Mutating a Minibinder Against a Bacteroidales C-GCAxxG-C-C Family Protein

Target, a C-GCAxxG-C-C family protein from a Bacteroidales bacterium: MTERQEKAKAAFLEGHNCAQSVLLAFNTDIGMKDEDLLRISSGFGSGMGRMQETCGALTGGMMVISYLYGKYRVGDHASKELSIEMIGAFVKSFRQKHQDTTCRKLLGLDLGTQEGQIEASEDPAYKRKCTAYVTDAVEILERDILKLQ

Starting 69-residue minibinder: GYEEELRRFAERHGPEGILAFFLLAYRFSQAVKREWRERGYSQEEADEAAYRLVKAAQRIMREIERAAQ

This is the structural model for those sequences.
């Protein structure tokens, strides 16, 4: 595993959510305070606000791409389109490996119920799955975004 | 030019290289903006020139994806 993958895994096992973990791992490229990255990504775990929609490993990666390549000036249509293309490609790569992109489908578990929450906390297989999604998201970003420089 | 380099990259790597392709397109688009500004064009003109390159990049990748079906 790379240094960024190890950092993301450690952050996740320490208790940060998937999105926080992926985003934090790229702070050496972003250059913000860790606290600021953690605050802005805080609500994207468990598929965004625990809705079990888009996986936090993906939304964390989308934040990385958005910061590094995204549009921040009115009229910069090139950056807008290119960052959207890169995000789409990132999500497709993840989907090819894991066959799905939503927290609900990836885990096969309903976190909206007490029973599902208890199962998620008691069975370490779910933590292992999410750890893999986090480290795989970092891998895709490192392999394809950083290494062609 | 940049469009020719993007086409060569896309033909060599196919649709599997799509993420890297759009990163390369991003770098070229930033170079276009810098080059236009250095020649005295406005930011709006530089942005438009970069956007034209992006549209070409999108066309190229659509062609590559269609050919791989």
């Amino acid at each position: 595993m790379t240094e960024r993958q190890e950092k993301a895994k450690a952050a996740f096992l320490e208790g940060h959510n998937c999105a926080q973990s992926v985003l934090l791992a790229f702070n050496t490229d972003i250059g913000m305070k860790d606290e600021d990255l953690l605050r802005i990504s805080s609500g994207f775990g468990s598929g965004m606000g625990r809705m079990q929609e888009t996986c936090g490993a993906l939304t964390g990666g989308m934040m990385v791409i958005s910061y590094l390549y995204g549009k921040y000036r009115v009229g910069d249509h090139a950056s807008k389109e290119l960052s959207i293309e890169m995000i789409g490609a990132f999500v497709k790569s993840f989907r090819q490996k894991h066959q799905d992109t939503t927290c609900r489908k990836l885990l096969g578990l309903d976190l909206g119920t007490q029973e599902g929450q208890i199962e998620a906390s008691e069975d370490p297989a779910y933590k292992r799955k999410c750890t893999a999604y986090v480290t795989d998201a970092v891998e895709i970003l490192e392999r394809d975004i950083l290494k062609l420089q | 030019g940049y469009e020719e380099e993007l086409r060569r990259f896309a033909e060599r790597h196919g649709p599997e290289g799509i993420l890297a392709f759009f990163l390369l397109a991003y770098r070229f688009s930033q170079a276009v903006k810098r080059e236009w500004r250095e020649r005295g064009y406005s930011q709006e003109e530089a942005d438009e020139a970069a956007y034209r390159l992006v549209k070409a990049a999108q066309r190229i990748m659509r062609e590559i994806e269609r050919a791989a079906q």

The target site combined a largely nonpolar helical surface (Y69, A78, L82, M86, A89) with a charged loop (R73, D76) and the acidic residues E81 and E85. The binder approached it with its second and third helices. All structures and binding outcomes here were estimated by computation, and none was measured. Each design was made by mutating the best binder so far, called the parent, and was compared with it.

The first design combined K33L and D47E, and predicted binding was weaker. E47 retained the salt bridge to target R73, but leucine could not replace the lysine's salt bridge to target D76 or its hydrogen bond to S79. That loss was a plausible cause, though neither mutation was tested alone.

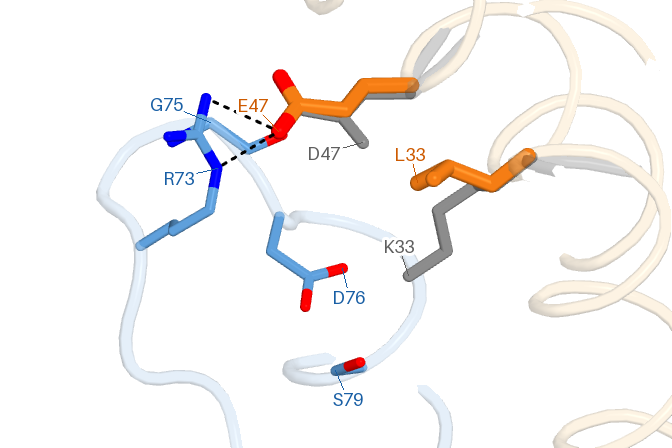
K33L and D47E near target R73, D76 and S79, with old side chains gray, new ones orange and target residues blue. These views use one predicted model apiece and draw its polar contacts as dashes; the description keeps to bonds found in a majority of the models.

With A20V, F22Y, K33H and V54W, predicted binding fell sharply. No reliable complex emerged, so the new contacts were unknown. Binder V54 had rested against target A78 and L82, where tryptophan may have been too large.

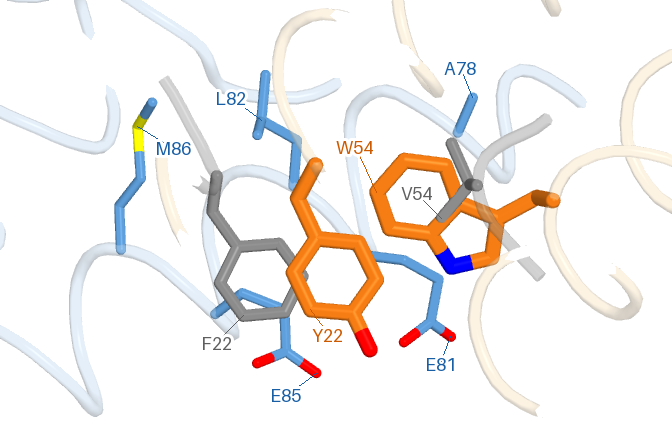
V54W and F22Y beside target A78, L82 and E85.

I18V left predicted binding about the same. Valine still reached target A89, suggesting that isoleucine's extra carbon contributed little.

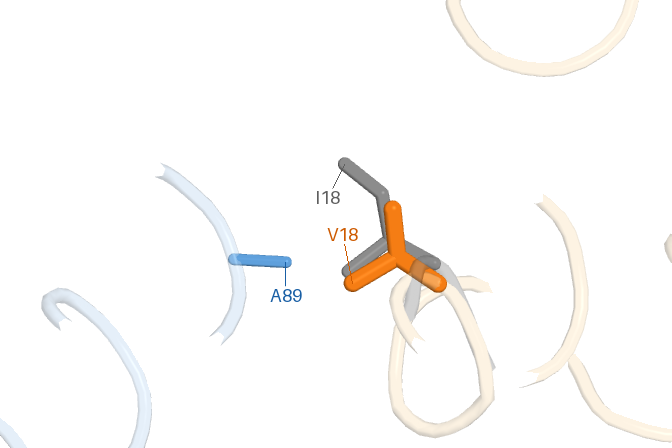
I18V beside target A89.

Q43E also made no clear difference to predicted binding. Glutamate kept the contact with target R73 and added a salt bridge, whose benefit may have been offset by the cost of shedding water.

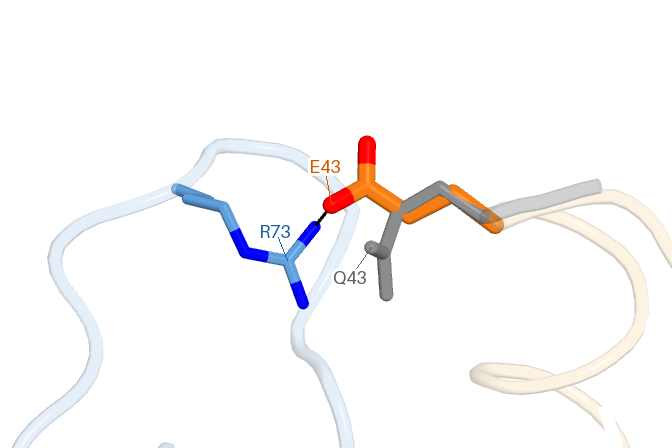
Q43E beside target R73.

Predicted binding was essentially unchanged by F9L. Neither side chain at this position in the binder's first helix made lasting contact with the target, and the starting design remained the parent.

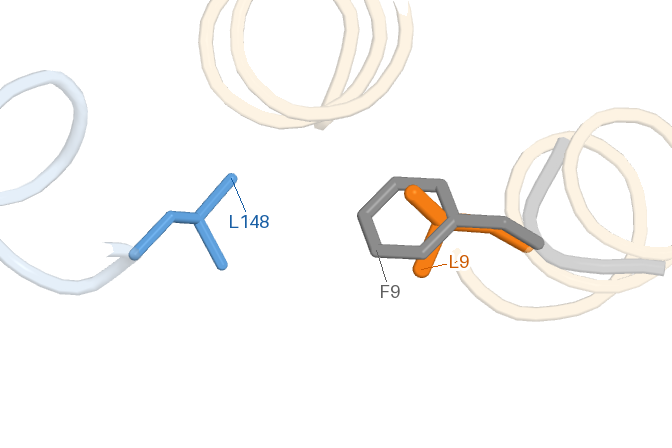
F9L with target L148.

L19G gave stronger predicted binding. Leucine had lain against target M86, A89 and D144, which glycine only grazed. However, binder A20 gained a hydrogen bond with target D144, backbone to backbone, while binder F22 reached target L82 and binder L23 reached target L146. Removing the side chain apparently let the helix settle closer. This design became the parent.

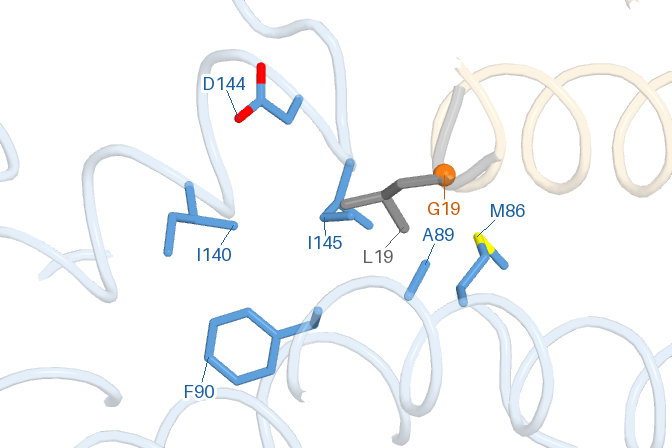
L19G near target M86, A89, D144 and I145.

Y26F with Q58E made predicted binding much weaker. Phenylalanine preserved the tyrosine's contacts with target Y69, S79 and L82. Glutamate, however, replaced a hydrogen bond to target E85 with a negative charge near both E81 and E85, making repulsion the likelier explanation.

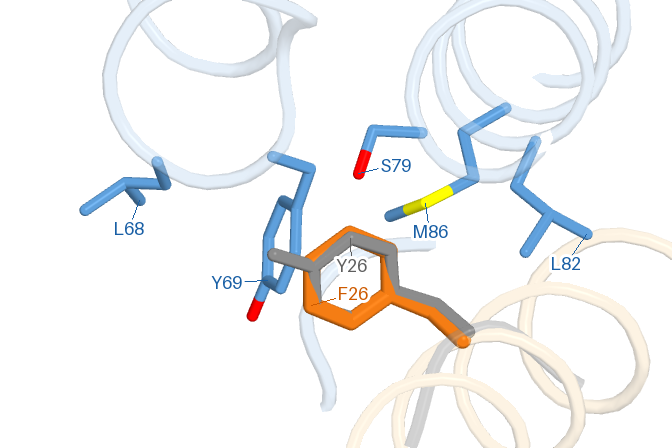
Y26F among target Y69, S79, L82 and M86.

Q58M alone weakened predicted binding. Methionine lay along target E81 and E85 but gave up the glutamine's hydrogen bond. Binder A25 gained contact with target L82, while binder A20 lost its backbone bond to target D144, so a shift of the interface may have contributed.

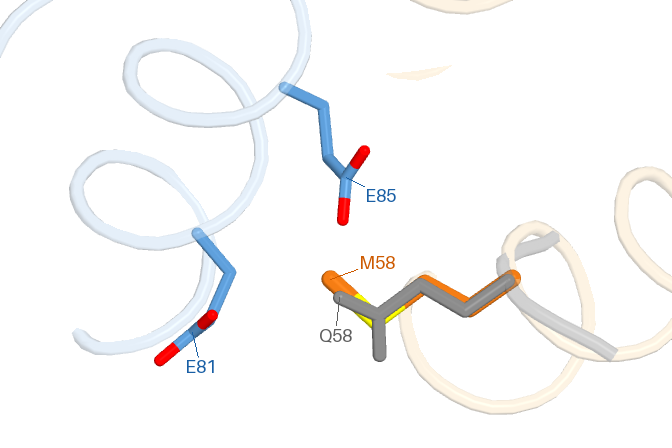
Q58M beside target E81 and E85.

Predicted binding was also weaker with S29K. Serine had only brushed target A78 and L82, whereas lysine contacted L82 and hydrogen-bonded to S79. Binder A20 lost contact with target K147, but the contacts did not clearly explain the decline.

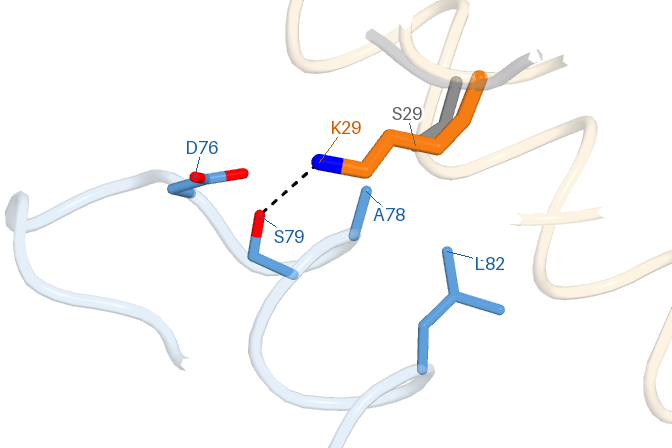
S29K near target A78, S79 and L82.

The next design carried L23Y, Q30N, Q43I and A50G and was predicted to bind more weakly. Binder L23 had bridged target Y69, M86, L146 and K147; tyrosine retained only Y69, suggesting a poor fit. N30 lost a marginal contact with target S79, I43 scarcely reached target R73, and G50 remained at the fringe of target A78.

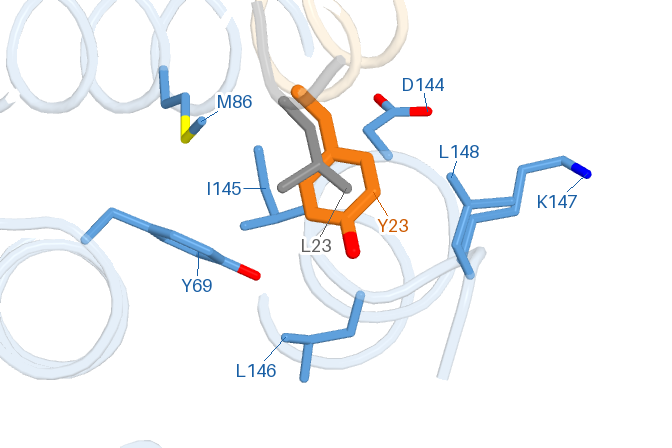
L23Y near target Y69, M86, L146 and K147.

When L23Y was combined with Q30S, D47E and A50W, predicted binding was far weaker. The complex could not be modelled with confidence. Tyrosine may again have fitted poorly, and tryptophan may have crowded target A78, which the small A50 had lightly touched.

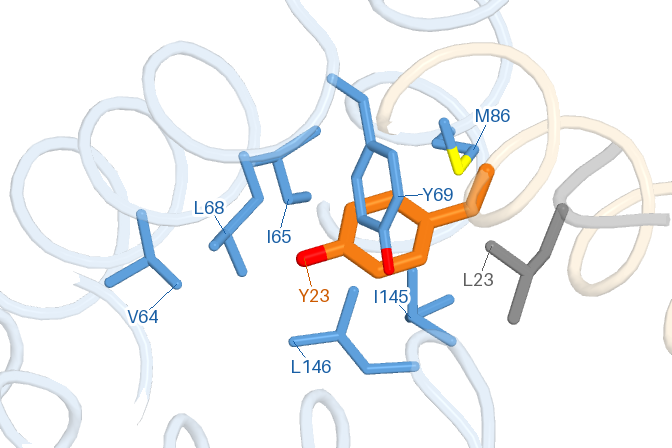
L23Y laid onto the parent's pose, near target Y69, M86 and L146.

L23R, S29V, K33R and Q58V together greatly weakened predicted binding. R23 hydrogen-bonded to the backbone of target L146 but lost M86, bringing charge into a mostly nonpolar patch. V29 touched target L82, R33 kept the salt bridge to target D76, and V58 met target E85 without a hydrogen bond. Binder A20 lost its contacts with target D144 and K147, hinting that this end of the helix was displaced.

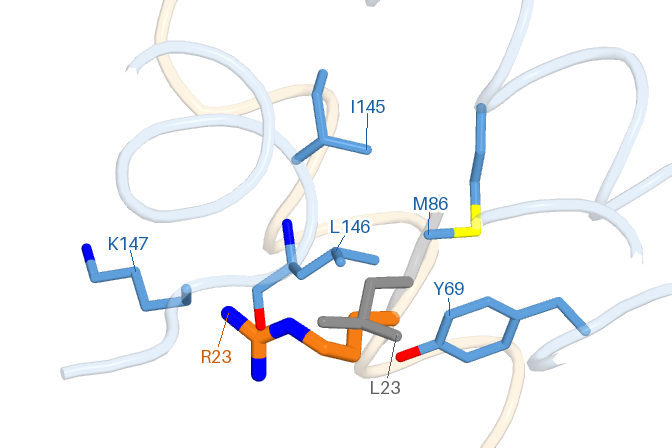
L23R near target Y69, M86 and L146.

A large drop in predicted binding followed I18L, L23I, Q43Y and Y51I. The binder's placement was uncertain, leaving the cause open. Isoleucine branches nearer the backbone than leucine and may have fitted poorly at position 23, while Y51I removed the ring that had met target H77.

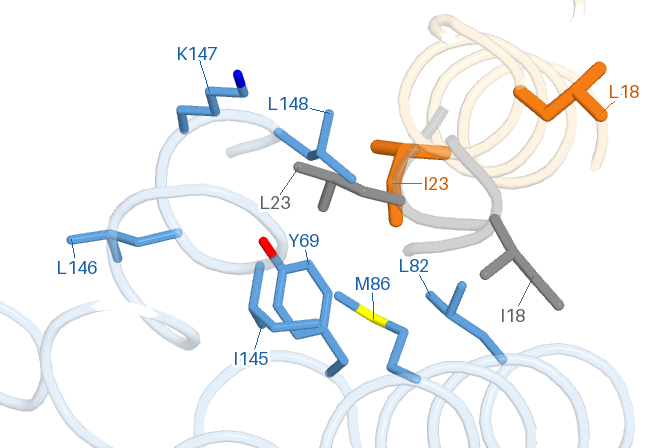
L23I and I18L, with target Y69, M86 and L146.

F22N with V54F was likewise predicted to bind far more weakly. No dependable model of the complex resulted. Both original residues had touched target L82, and the design put a small polar group in place of one and a bulky ring in place of the other, either of which could have disrupted that packing.

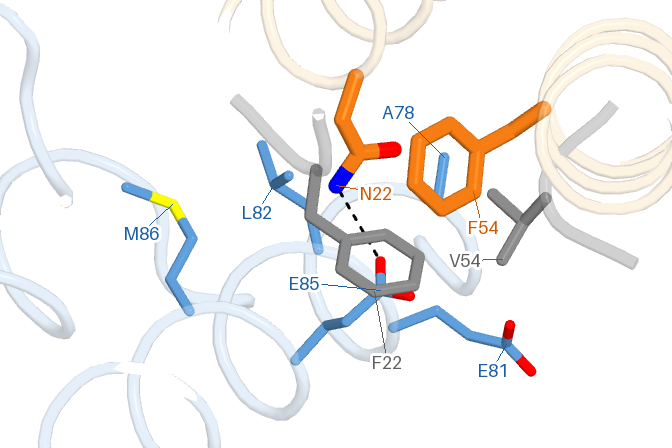
V54F and F22N around target A78, L82 and E85.

For F22E, K33N, D47Y and V54N, predicted binding was again much weaker. The binding arrangement was unresolved, but the mutations removed the binder's charged partners for target D76 and R73 and made two nonpolar neighbors of target L82 polar.

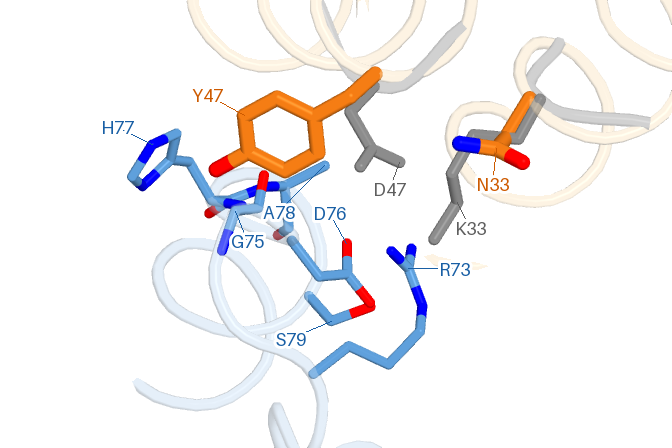
D47Y and K33N laid onto the parent's pose, near target R73, D76 and S79.

K33R with V54T strengthened predicted binding. Arginine kept the salt bridge to target D76 and remained near the like-charged R73. Threonine, close to valine in shape, still met target A78 and L82. These unchanged contacts did not explain the gain or identify its source. Both mutations passed into the new parent.

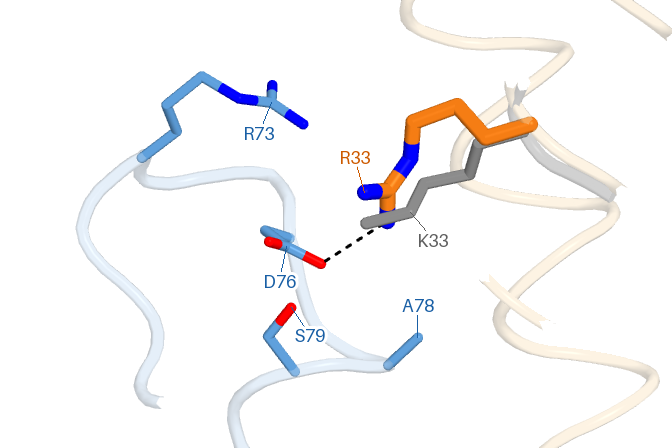
K33R near target R73, D76 and S79.

Adding E4R, I18A, Q43L and Q58M made predicted binding stronger. R4 lay away from the interface, A18 only skimmed target A89 as isoleucine had, and L43 maintained contact with target R73. M58 traded hydrogen bonds for packing along target E81 and E85, and binder A25 again reached target L82. Unlike in the earlier Q58M design, the backbone bond from binder A20 survived, suggesting that methionine's effect depended on context. No single mutation could be credited, and all four were carried forward.

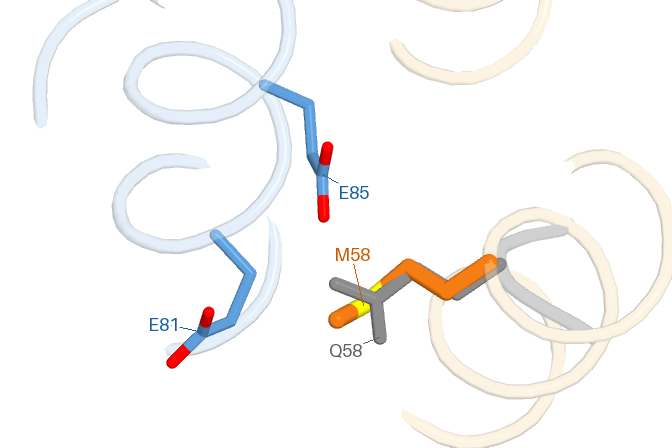
Q58M alongside target E81 and E85.

R33Q, L43I, D47N and Y51W left predicted binding far weaker. The salt bridges to target D76 and R73 gave way to hydrogen bonds, from Q33 to target D76 and from N47 to the backbone of target G75. I43 lost target R73, although W51 reached target E81 as well as H77. Neutral amides were probably poor substitutes for the charged pair.

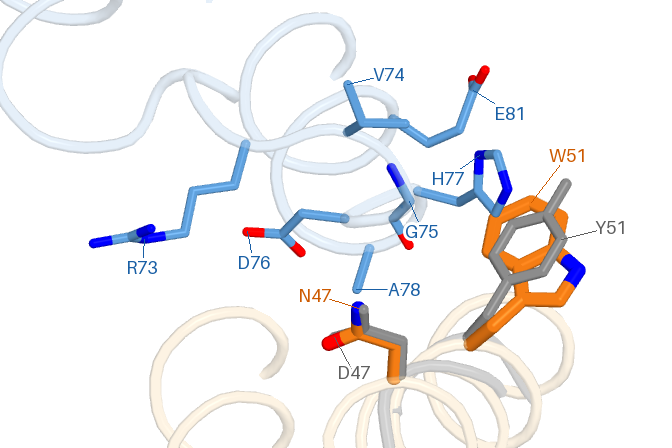
D47N and Y51W near target R73, G75, H77 and E81.

The best design therefore carried E4R, I18A, L19G, K33R, Q43L, V54T and Q58M. Its interface was modelled with confidence, and its predicted binding was far stronger than that of the starting binder.

Final sequence: GYERELRRFAERHGPEGAGAFFLLAYRFSQAVRREWRERGYSLEEADEAAYRLTKAAMRIMREIERAAQ

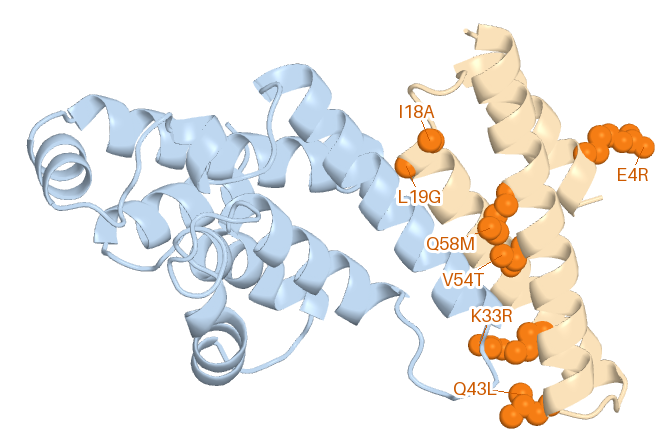
The final complex, with the target pale blue, the binder pale orange and side chains that differ from the start as orange spheres.

Overall, the predictions favored a closely seated second helix, with glycine at binder position 19 and the A20 backbone bonded to target D144. Binder F22, L23 and Y26 covered target Y69, L82, M86 and L146, and every design that replaced L23 fared worse. The target loop appeared to want a positive residue at binder position 33 for D76 and a negative one at 47 for R73. The favored designs also kept binder Y51 against target H77 and a compact valine or threonine at 54 against target A78 and L82. Binder position 58 accepted glutamine or, in the final context, methionine. The predictions argued against an acid at 58, a large ring at 54, a small polar or charged residue at 22, lysine at 29 and loss of the loop's salt bridges, although most of these cautions rested on designs with several mutations.